Target, a DUF1918 domain-containing protein from Actinomycetes: MKAQPGDWLIVERGDVDHHARRGRIEEVRGPDGTPPFVVQWSDSDHTVLVAPGPDAHVLTEAEATKSR

Starting antibody Fv: VH: EVQLVESGPALVKPTQTLTLTCSFSGFSLSDSNVFISWIRQPPGKALEWLALINPYPANDYITYSSSLKTRLTISKDTSKSQVVLTMTNMDPVDTATYYCARFRMESDGGGSYVDLWGRGTLVTVSS VL: QPVLTQPPSASGTPGQRVTISCSGSSSNIERNGASWYQQVPGTAPKLLIYGNSNRPSGVPDRFSGSKSATSASLAISGLQSEDEADYYCAAADLDDGGEFVFGGGTKLTVL

Here is the predicted structure of the unmutated complex.
């Protein structure tokens, strides 16, 4: 999984009552665009360092806007 | 079965370099939220985190304790499923149990945490 | 002083509820949440709580965790003699380049 600052991290939830979690990738801390990322979740006031698992994927800003 | 096994010398003389190896097994290497960390604990004292590395054959992601980073080097040999820590200029105050640990950075509200600890290895620094 | 501050000791009698505090900052607990570890003397630590309040499989539900602003708390209800151990909080700290930090530990005595 690779990303750039400005991309979006989408985390799929296994709970049928919850939508996928969305966060803007503010920084890429791994080499060559790889995890971990500093992520600003849409439902949070601050950033967090995450290493995405198999339940997550990256969208560019254009892709995330189109899928809204 | 997931296992973490520390190996290295039980006794080191002051000023020498300590080399510790963590041999790990039972991990899924496709699990990108898993890291290997080193943590130490002087006898009767608190836990102290030292360093972290991703254990699989991707580009290295490494962090060090800021207070010890000039003395620490962490590396991996993915063909052997091993992570190696070196710590230079050992001193008697560095006498501690050194733990290899599995570290996770969850993207789903779990945060960062250690979910599995090795049994630890005691390293004594003495003349 | 440890970056995360815990009381050095706590005590209770069997059946009581005990809480252990962990004081941090906006760069660690507030931003990244907290995890808690139990260490029985002479053994390696084990995970009790992650993500502020999640219990891994095998941890009794009498252990619970919470976070308020920059502080975290571990609660042990129905205290038992085997709960006598050292307890550590921990958190990632982004201001230090994503370091992980432990509290100083709390020795819990069951009277």
């Amino acid at each position: 999984m690779k990303a750039q600052p400005g991309d979006w991290l989408i985390v799929e939830r296994g709970d049928v009552d919850h939508h996928a979690r969305r966060g803007r990738i503010e920084e890429v801390r791994g080499p060559d665009g790889t995890p971990p990322f500093v992520v600003q979740w849409s439902d949070s006031d601050h950033t967090v360092l995450v290493a995405p698992g198999p339940d997550a994927h990256v969208l560019t800003e254009a892709e995330a806007t189109k899928s809204r | 079965e997931v296992q973490l096994v520390e190996s290295g010398p039980a006794l080191v003389k002051p000023t020498q370099t300590l080399t510790l190896t963590c041999s790990f097994s039972g991990f899924s290497l496709s699990d990108s939220n898993v890291f290997i960390s080193w943590i130490r604990q002087p006898p009767g004292k608190a836990l102290e985190w030292l360093a972290l590395i991703n254990p699989y054959p991707a580009n290295d992601y490494i962090t060090y304790s800021s207070s010890l980073k000039t003395r620490l080097t962490i590396s991996k040999d993915t063909s052997k499923s091993q992570v190696v820590l070196t710590m230079t200029n050992m001193d008697p105050v560095d006498t501690a149990t050194y733990y290899c640990a599995r570290f996770r950075m969850e993207s789903d509200g779990g945060g960062s945490y250690v979910d599995l600890w090795g049994r630890g290895t005691l390293v004594t620094v003495s003349s | 002083q440890p970056v995360l501050t815990q009381p050095p000791s706590a005590s209770g009698t069997p059946g009581q509820r005990v809480t252990i505090s962990c004081s941090g900052s906006s760069s660690n607990i507030e931003r990244n949440g907290a995890s808690w570890y139990q260490q029985v003397p002479g053994t390696a630590p084990k995970l009790l709580i992650y993500g502020n309040s999640n219990r891994p499989s095998g941890v009794p539900d009498r252990f619970s965790g919470s976070k308020s602003a920059t502080s975290a708390s571990l609660a042990i209800s129905g205290l038992q003699s085997e709960d006598e151990a050292d307890y550590y909080c921990a958190a990632a700290d982004l201001d230090d380049g994503g370091e992980f930090v432990f509290g100083g530990g709390t020795k819990l005595t069951v009277l």

The site spans strand residues V11, R21, E27, V38, W41 and V48 to V50 of the target, with loop residues including R13, R29, P36, T47, A51 and P52. Numbering runs sequentially along each chain, and antibody residues are marked heavy or light. All structures and binding effects here are computed estimates that experiments would have to confirm.

## Variant 1: light 98

The change is light G98->V in CDR-L3. The starting design cannot be placed reliably on the target, so the glycine has no known partners. The variant is expected to be a weaker binder and is dropped. Its placement is also uncertain, leaving no contacts to explain the result.

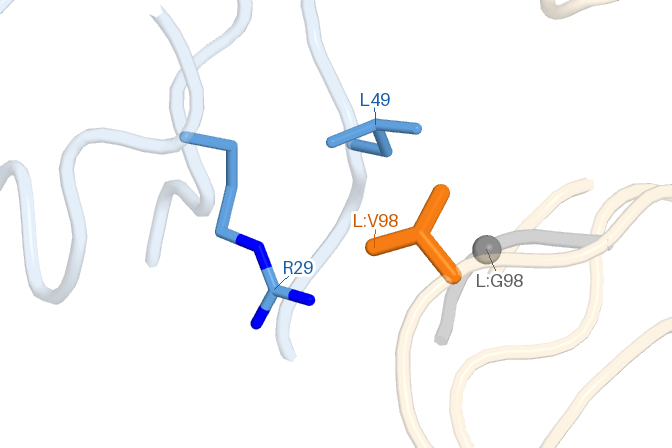
Light G98->V near target R29 and L49, with the old side chain gray, the new one orange and target residues blue. Only one of the repeated predictions is pictured each time, with dashes for its possible hydrogen bonds; the text follows the consensus of the predictions, so the two can differ.

## Variant 2: heavy 56

Heavy Y56->G removes a CDR-H2 ring, again with no known partners. This variant is expected to be a stronger binder and becomes the current lead. The complex now has a defined arrangement, though heavy G56 makes no lasting contact. The tyrosine may have obstructed docking or constrained its loop.

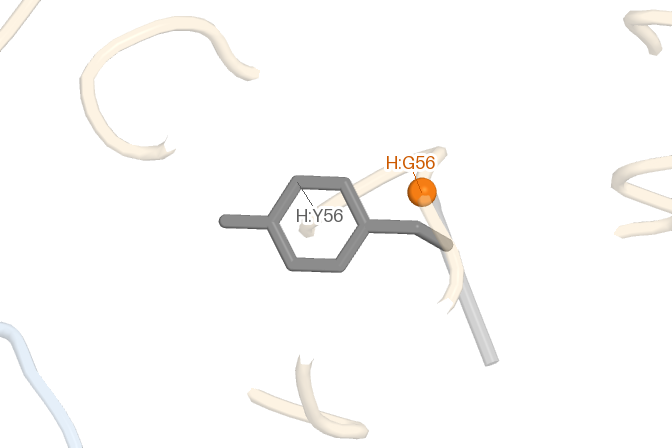
Heavy Y56->G, with no target residue close enough to draw.

## Variant 3: heavy 108 and 112

In CDR-H3, heavy D108->G removes a salt bridge to target R13, and heavy S112->N replaces a serine that grazes target L49. The pair is expected to give a stronger binder and is carried forward.

The heavy G108 backbone hydrogen-bonds to target R21, while heavy N112 rests against L49 and bonds to its backbone. The longer amide probably reaches the strand better than serine, but the two changes share the credit.

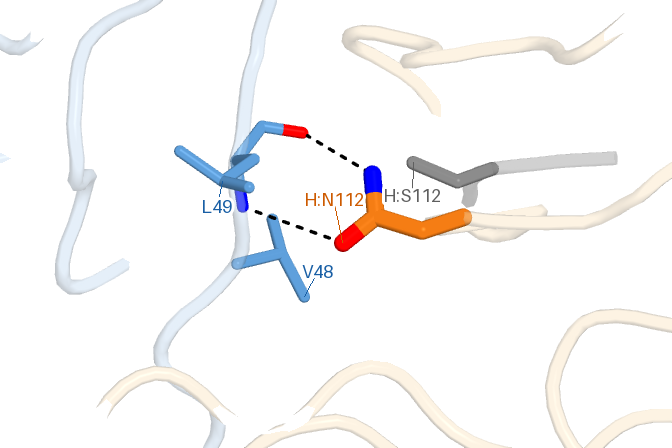
Heavy S112->N beside target V48 and L49.

## Variant 4: light 31, 32, 95 and 98

Light R31->K and N32->D alter CDR-L1 residues that both bond to the target T47 backbone. Light D95->G replaces a residue without steady contacts, and light G98->V one that brushes target R29 and L49. Expected to be a much stronger binder, this variant becomes the current lead.

Light K31 forms a salt bridge with target E27, lies against V38 and makes backbone bonds with T47 and V48, though it sits near the like charge of R29. Light D32 bonds to the L49 backbone. The light G95 backbone bonds to R29, and light V98 leans on that arginine. Heavy E106 also gains a salt bridge to target R21 and a hydrogen bond to W41.

Paired charges and backbone bonds plausibly fix both chains in place. No single change can be credited, and the valine that hurt alone in variant 1 is at least tolerated here.

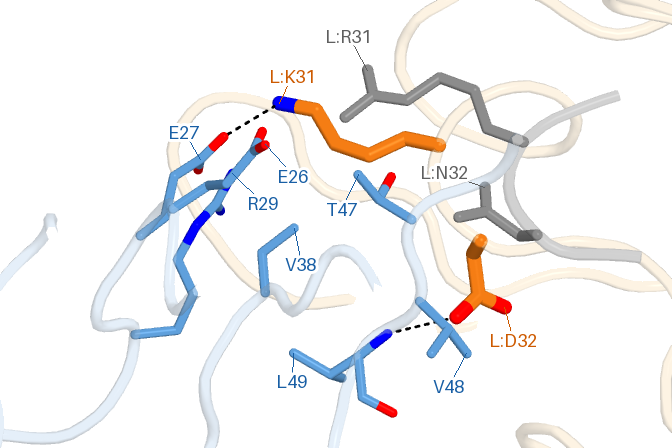
Light R31->K and N32->D with target E26, E27, R29, V38 and T47 to L49.

## Variant 5: heavy 108, light 30, 32 and 98

Heavy G108->D alters a residue whose backbone now bonds to target R13 and R21. Light E30->G, D32->G and V98->G remove, respectively, a side chain without steady contacts, the bond to target L49 and the packing against R29. The result is expected to be a much weaker binder and is set aside.

Heavy D108 only skims R21, light G32 bonds to target T47 instead, and heavy E106 loses R21 and W41. The added glycines may loosen the light loops.

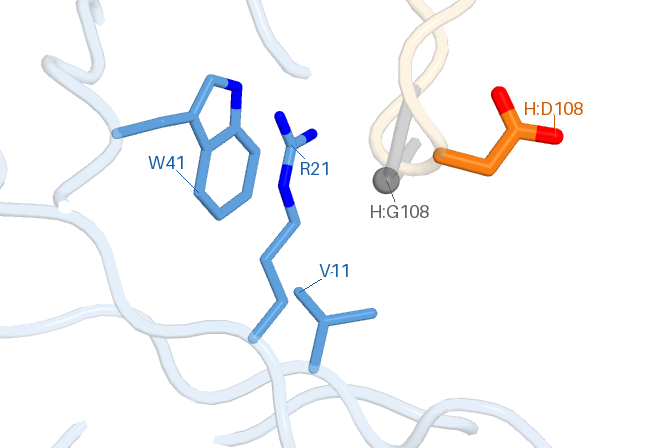
Heavy G108->D near target V11, R21 and W41.

## Variant 6: heavy 104, light 31, 56 and 94

Light K31->Y replaces the partner of target E27, and light L94->A shortens a residue that covers L49 and bonds through its backbone to R29. Heavy R104->V and light P56->A affect positions with no steady contact. This combination is expected to be a much weaker binder. It has no reliable placement, plausibly because a charge pair and a hydrophobic contact go together.

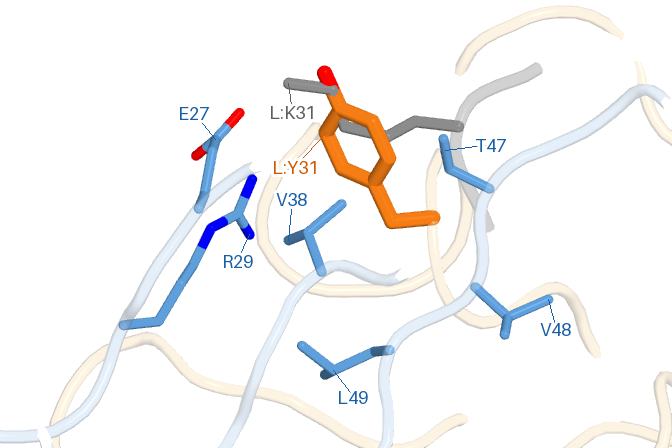
Light K31->Y with target E27, R29, V38 and T47 to L49.

## Variant 7: heavy 29

Heavy L29->V shortens a CDR-H1 residue with no lasting target contact. Binding is expected to be about the same, and the current lead stays. The valine makes no contact either. The bond from heavy G108 to target R13 disappears, suggesting that it is dispensable.

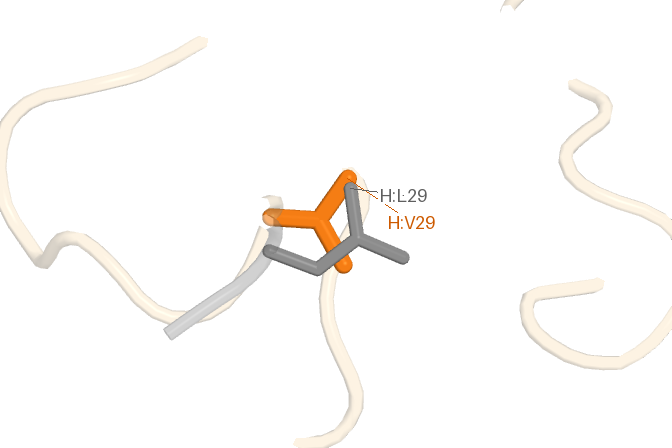
Heavy L29->V, with no target residue in drawing range.

## Variant 8: heavy 106

Heavy E106->I replaces the glutamate that pairs with target R21, hydrogen-bonds to W41, contacts V48 and shares a backbone bond with A51. The variant is expected to be a much weaker binder.

Isoleucine only rests against target V50, and light K31 loses its backbone bond to V48. Despite the hydrophobic neighbors, this spot appears to need a group that can accept hydrogen bonds from arginine and tryptophan.

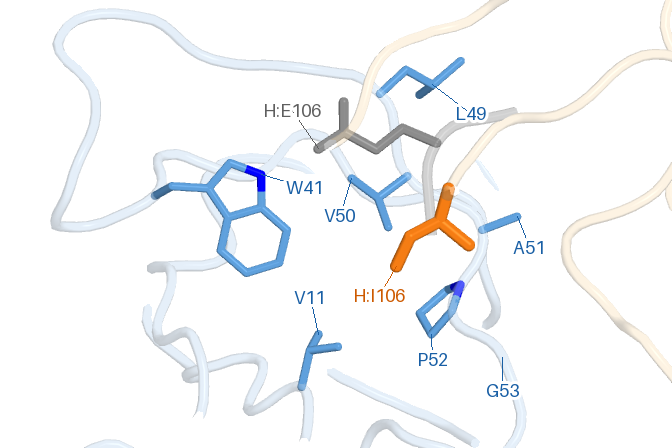
Heavy E106->I among target V11, W41 and L49 to G53.

## Variant 9: heavy 106, 109 and 112, light 32

Heavy E106->D shortens the partner of target R21 and W41, and heavy G109->N replaces a glycine grazing R21. Heavy N112->T and light D32->V alter two residues bonded to the target L49 backbone. Together they are expected to make a much weaker binder.

Heavy N109 gains a bond to R21, but heavy D106 merely brushes L49 to A51. Heavy T112 and light V32 touch L49 without bonding to it. Aspartate may be too short, although the other changes confound that reading.

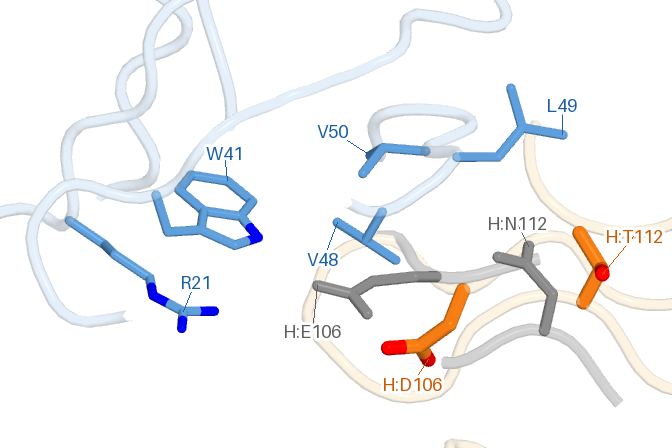
Heavy E106->D and N112->T with target R21, W41 and V48 to V50.

## Variant 10: heavy 35, light 94

Heavy F35->Y adds a hydroxyl to a ring at the edge of target A51. Light L94->T replaces the leucine contacting target L49 and R29. The expectation is a much weaker binder.

Heavy Y35 sits closer against A51, but light T94 hardly reaches L49 and loses the R29 bond. Threonine may be too small and polar here, though neither change is tested alone.

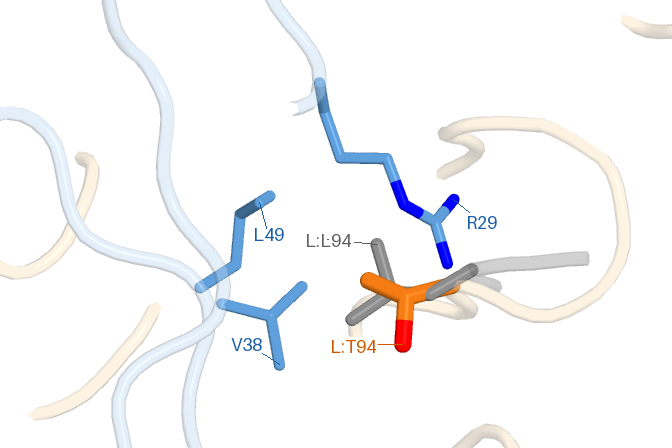
Light L94->T near target R29, V38 and L49.

## Variant 11: heavy 109, 111 and 112, light 96

Heavy G109->Q, heavy G111->Y and light D96->W enlarge residues that lightly touch target R21, V48 and R29, respectively. Heavy N112->W replaces an amide bonded to target L49. This variant is expected to be a much weaker binder, and no dependable complex emerges. The added bulk probably crowds loops that lie close to the target.

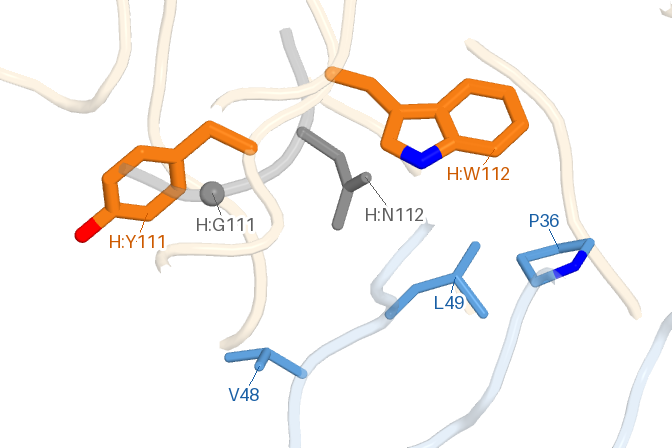
Heavy N112->W and G111->Y with target P36, V48 and L49.

## Variant 12: light 32

Light D32->Y swaps the aspartate bonded to the target L49 backbone for a ring. It is expected to yield a much weaker binder.

Tyrosine lies against target V38 and T47, but the L49 bond is gone, and heavy E106 loses R21, W41 and V48. The aspartate seems to help position the whole interface.

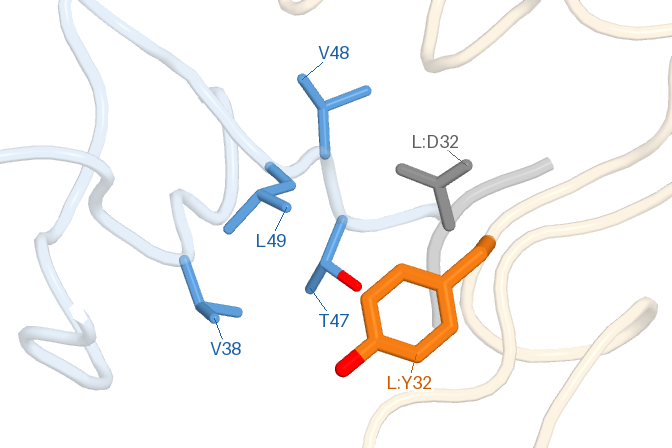
Light D32->Y beside target V38 and T47 to L49.

## Variant 13: heavy 35

Heavy F35->I replaces the CDR-H1 ring that only grazes target A51. The variant is expected to be a much weaker binder.

Isoleucine makes no steady contact, and heavy E106 again loses R21, W41 and V48. So slight a direct contact hardly explains the drop; the phenylalanine may instead support CDR-H3.

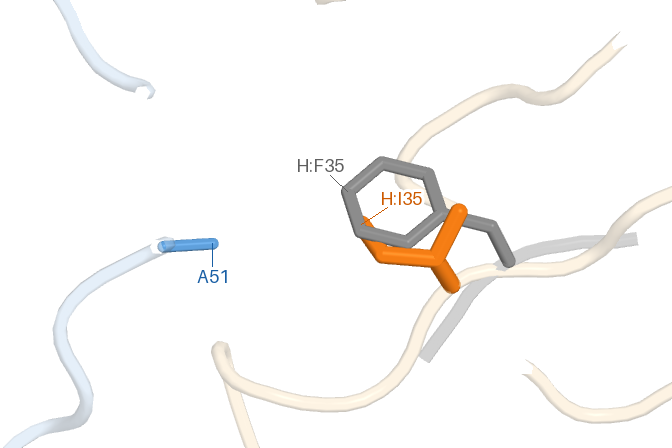
Heavy F35->I near target A51.

## Variant 14: heavy 32, light 31, 94 and 95

Heavy S32->Y replaces a serine bonded to the target P52 backbone, and light K31->R alters the partner of E27. Light L94->F and G95->S change two residues whose backbones bond to target R29. A much weaker binder is expected, with no trustworthy placement. All four side chains grow, so crowding is plausible even with the positive charge retained.

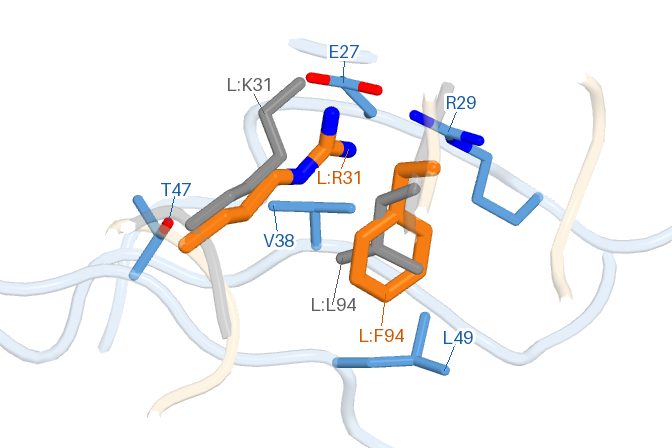
Light K31->R and L94->F, laid onto the earlier design's pose, with target E27, R29, V38, T47 and L49.

## Variant 15: heavy 29, light 32

Heavy L29->V recurs at a position without steady contacts, alongside light D32->N, which neutralizes the residue bonded to target L49. The pair is expected to be a much weaker binder.

Light N32 only skims target T47 to L49, and heavy E106 loses R21, W41 and V48. Since heavy L29->V alone made little difference, the asparagine is the likely cause. A charged carboxylate may accept the backbone hydrogen bond more firmly than an amide.

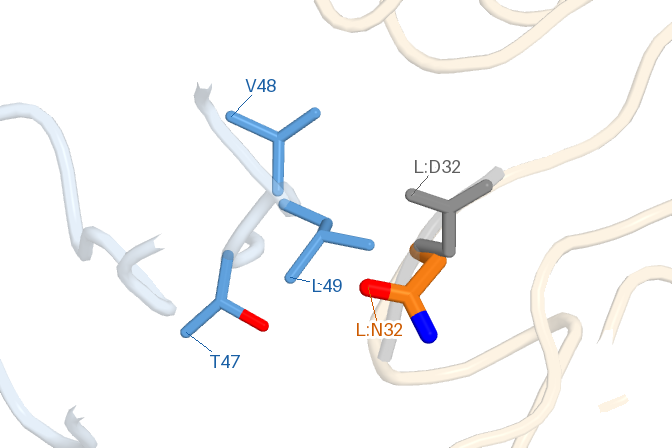
Light D32->N beside target T47, V48 and L49.

## Variant 16: heavy 106, light 94

Heavy E106->Y replaces the partner of target R21 and W41, while light L94->S replaces the leucine against L49. This variant is expected to be a much weaker binder and cannot be placed with confidence. Losing both a salt bridge and hydrophobic cover probably leaves too little to orient it.

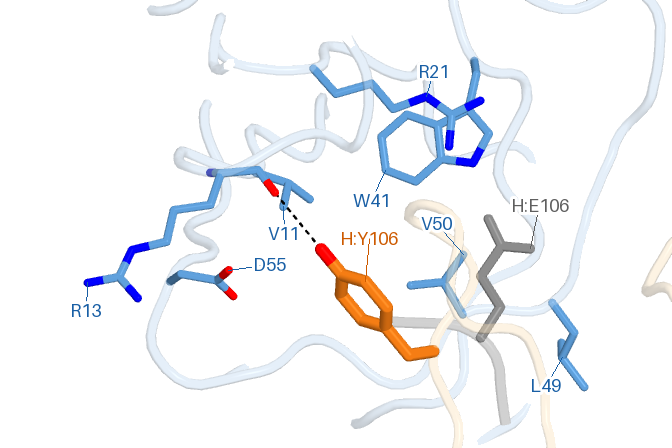
Heavy E106->Y with target V11, R13, R21, W41, L49, V50 and D55.

## Variant 17: heavy 58, light 98

Heavy A58->D alters a CDR-H2 residue without steady contacts, and light V98->T adds polarity where valine leans on target R29. The variant is expected to be a comparable binder and is not adopted. Heavy D58 finds no partner, while light T98 hydrogen-bonds to R29, apparently a fair exchange for the packing.

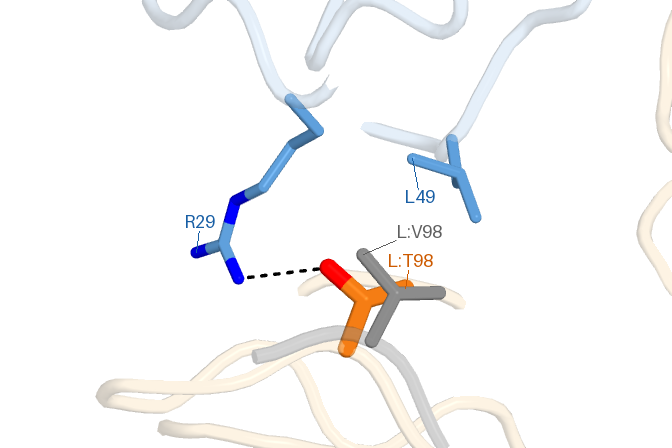
Light V98->T near target R29 and L49.

## The resulting design

Variant 4 is the best overall, with a confidently modelled interface, and is expected to be a much stronger binder than the start. It carries heavy Y56->G, D108->G and S112->N with light R31->K, N32->D, D95->G and G98->V.

Final sequence: VH: EVQLVESGPALVKPTQTLTLTCSFSGFSLSDSNVFISWIRQPPGKALEWLALINPGPANDYITYSSSLKTRLTISKDTSKSQVVLTMTNMDPVDTATYYCARFRMESGGGGNYVDLWGRGTLVTVSS VL: QPVLTQPPSASGTPGQRVTISCSGSSSNIEKDGASWYQQVPGTAPKLLIYGNSNRPSGVPDRFSGSKSATSASLAISGLQSEDEADYYCAAADLGDGVEFVFGGGTKLTVL

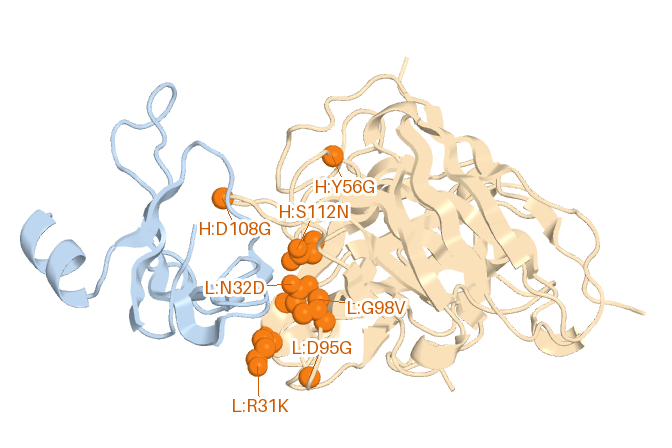
The final complex, with the target pale blue, the binder pale orange and side chains that differ from the start as orange spheres.

## What this target wants

The predictions favor a binder that hydrogen-bonds along the target backbone from T47 to A51, with charge pairs on either side. The clearest preferences are glutamate at heavy 106 for target R21 and W41, aspartate at light 32 for the L49 backbone, and phenylalanine at heavy 35, probably as support.

Evidence from combined changes also favors lysine at light 31 for target E27, asparagine at heavy 112 and leucine at light 94 against L49, and glycines at heavy 108 and light 95, whose backbones meet target arginines. Light 98 accepts valine or threonine beside R29, and heavy 56 does better as glycine than tyrosine.

The predictions argue against trading the polar anchors for hydrophobic packing, loading the close-fitting loops with large rings, or assuming that a similar side chain will do at light 32.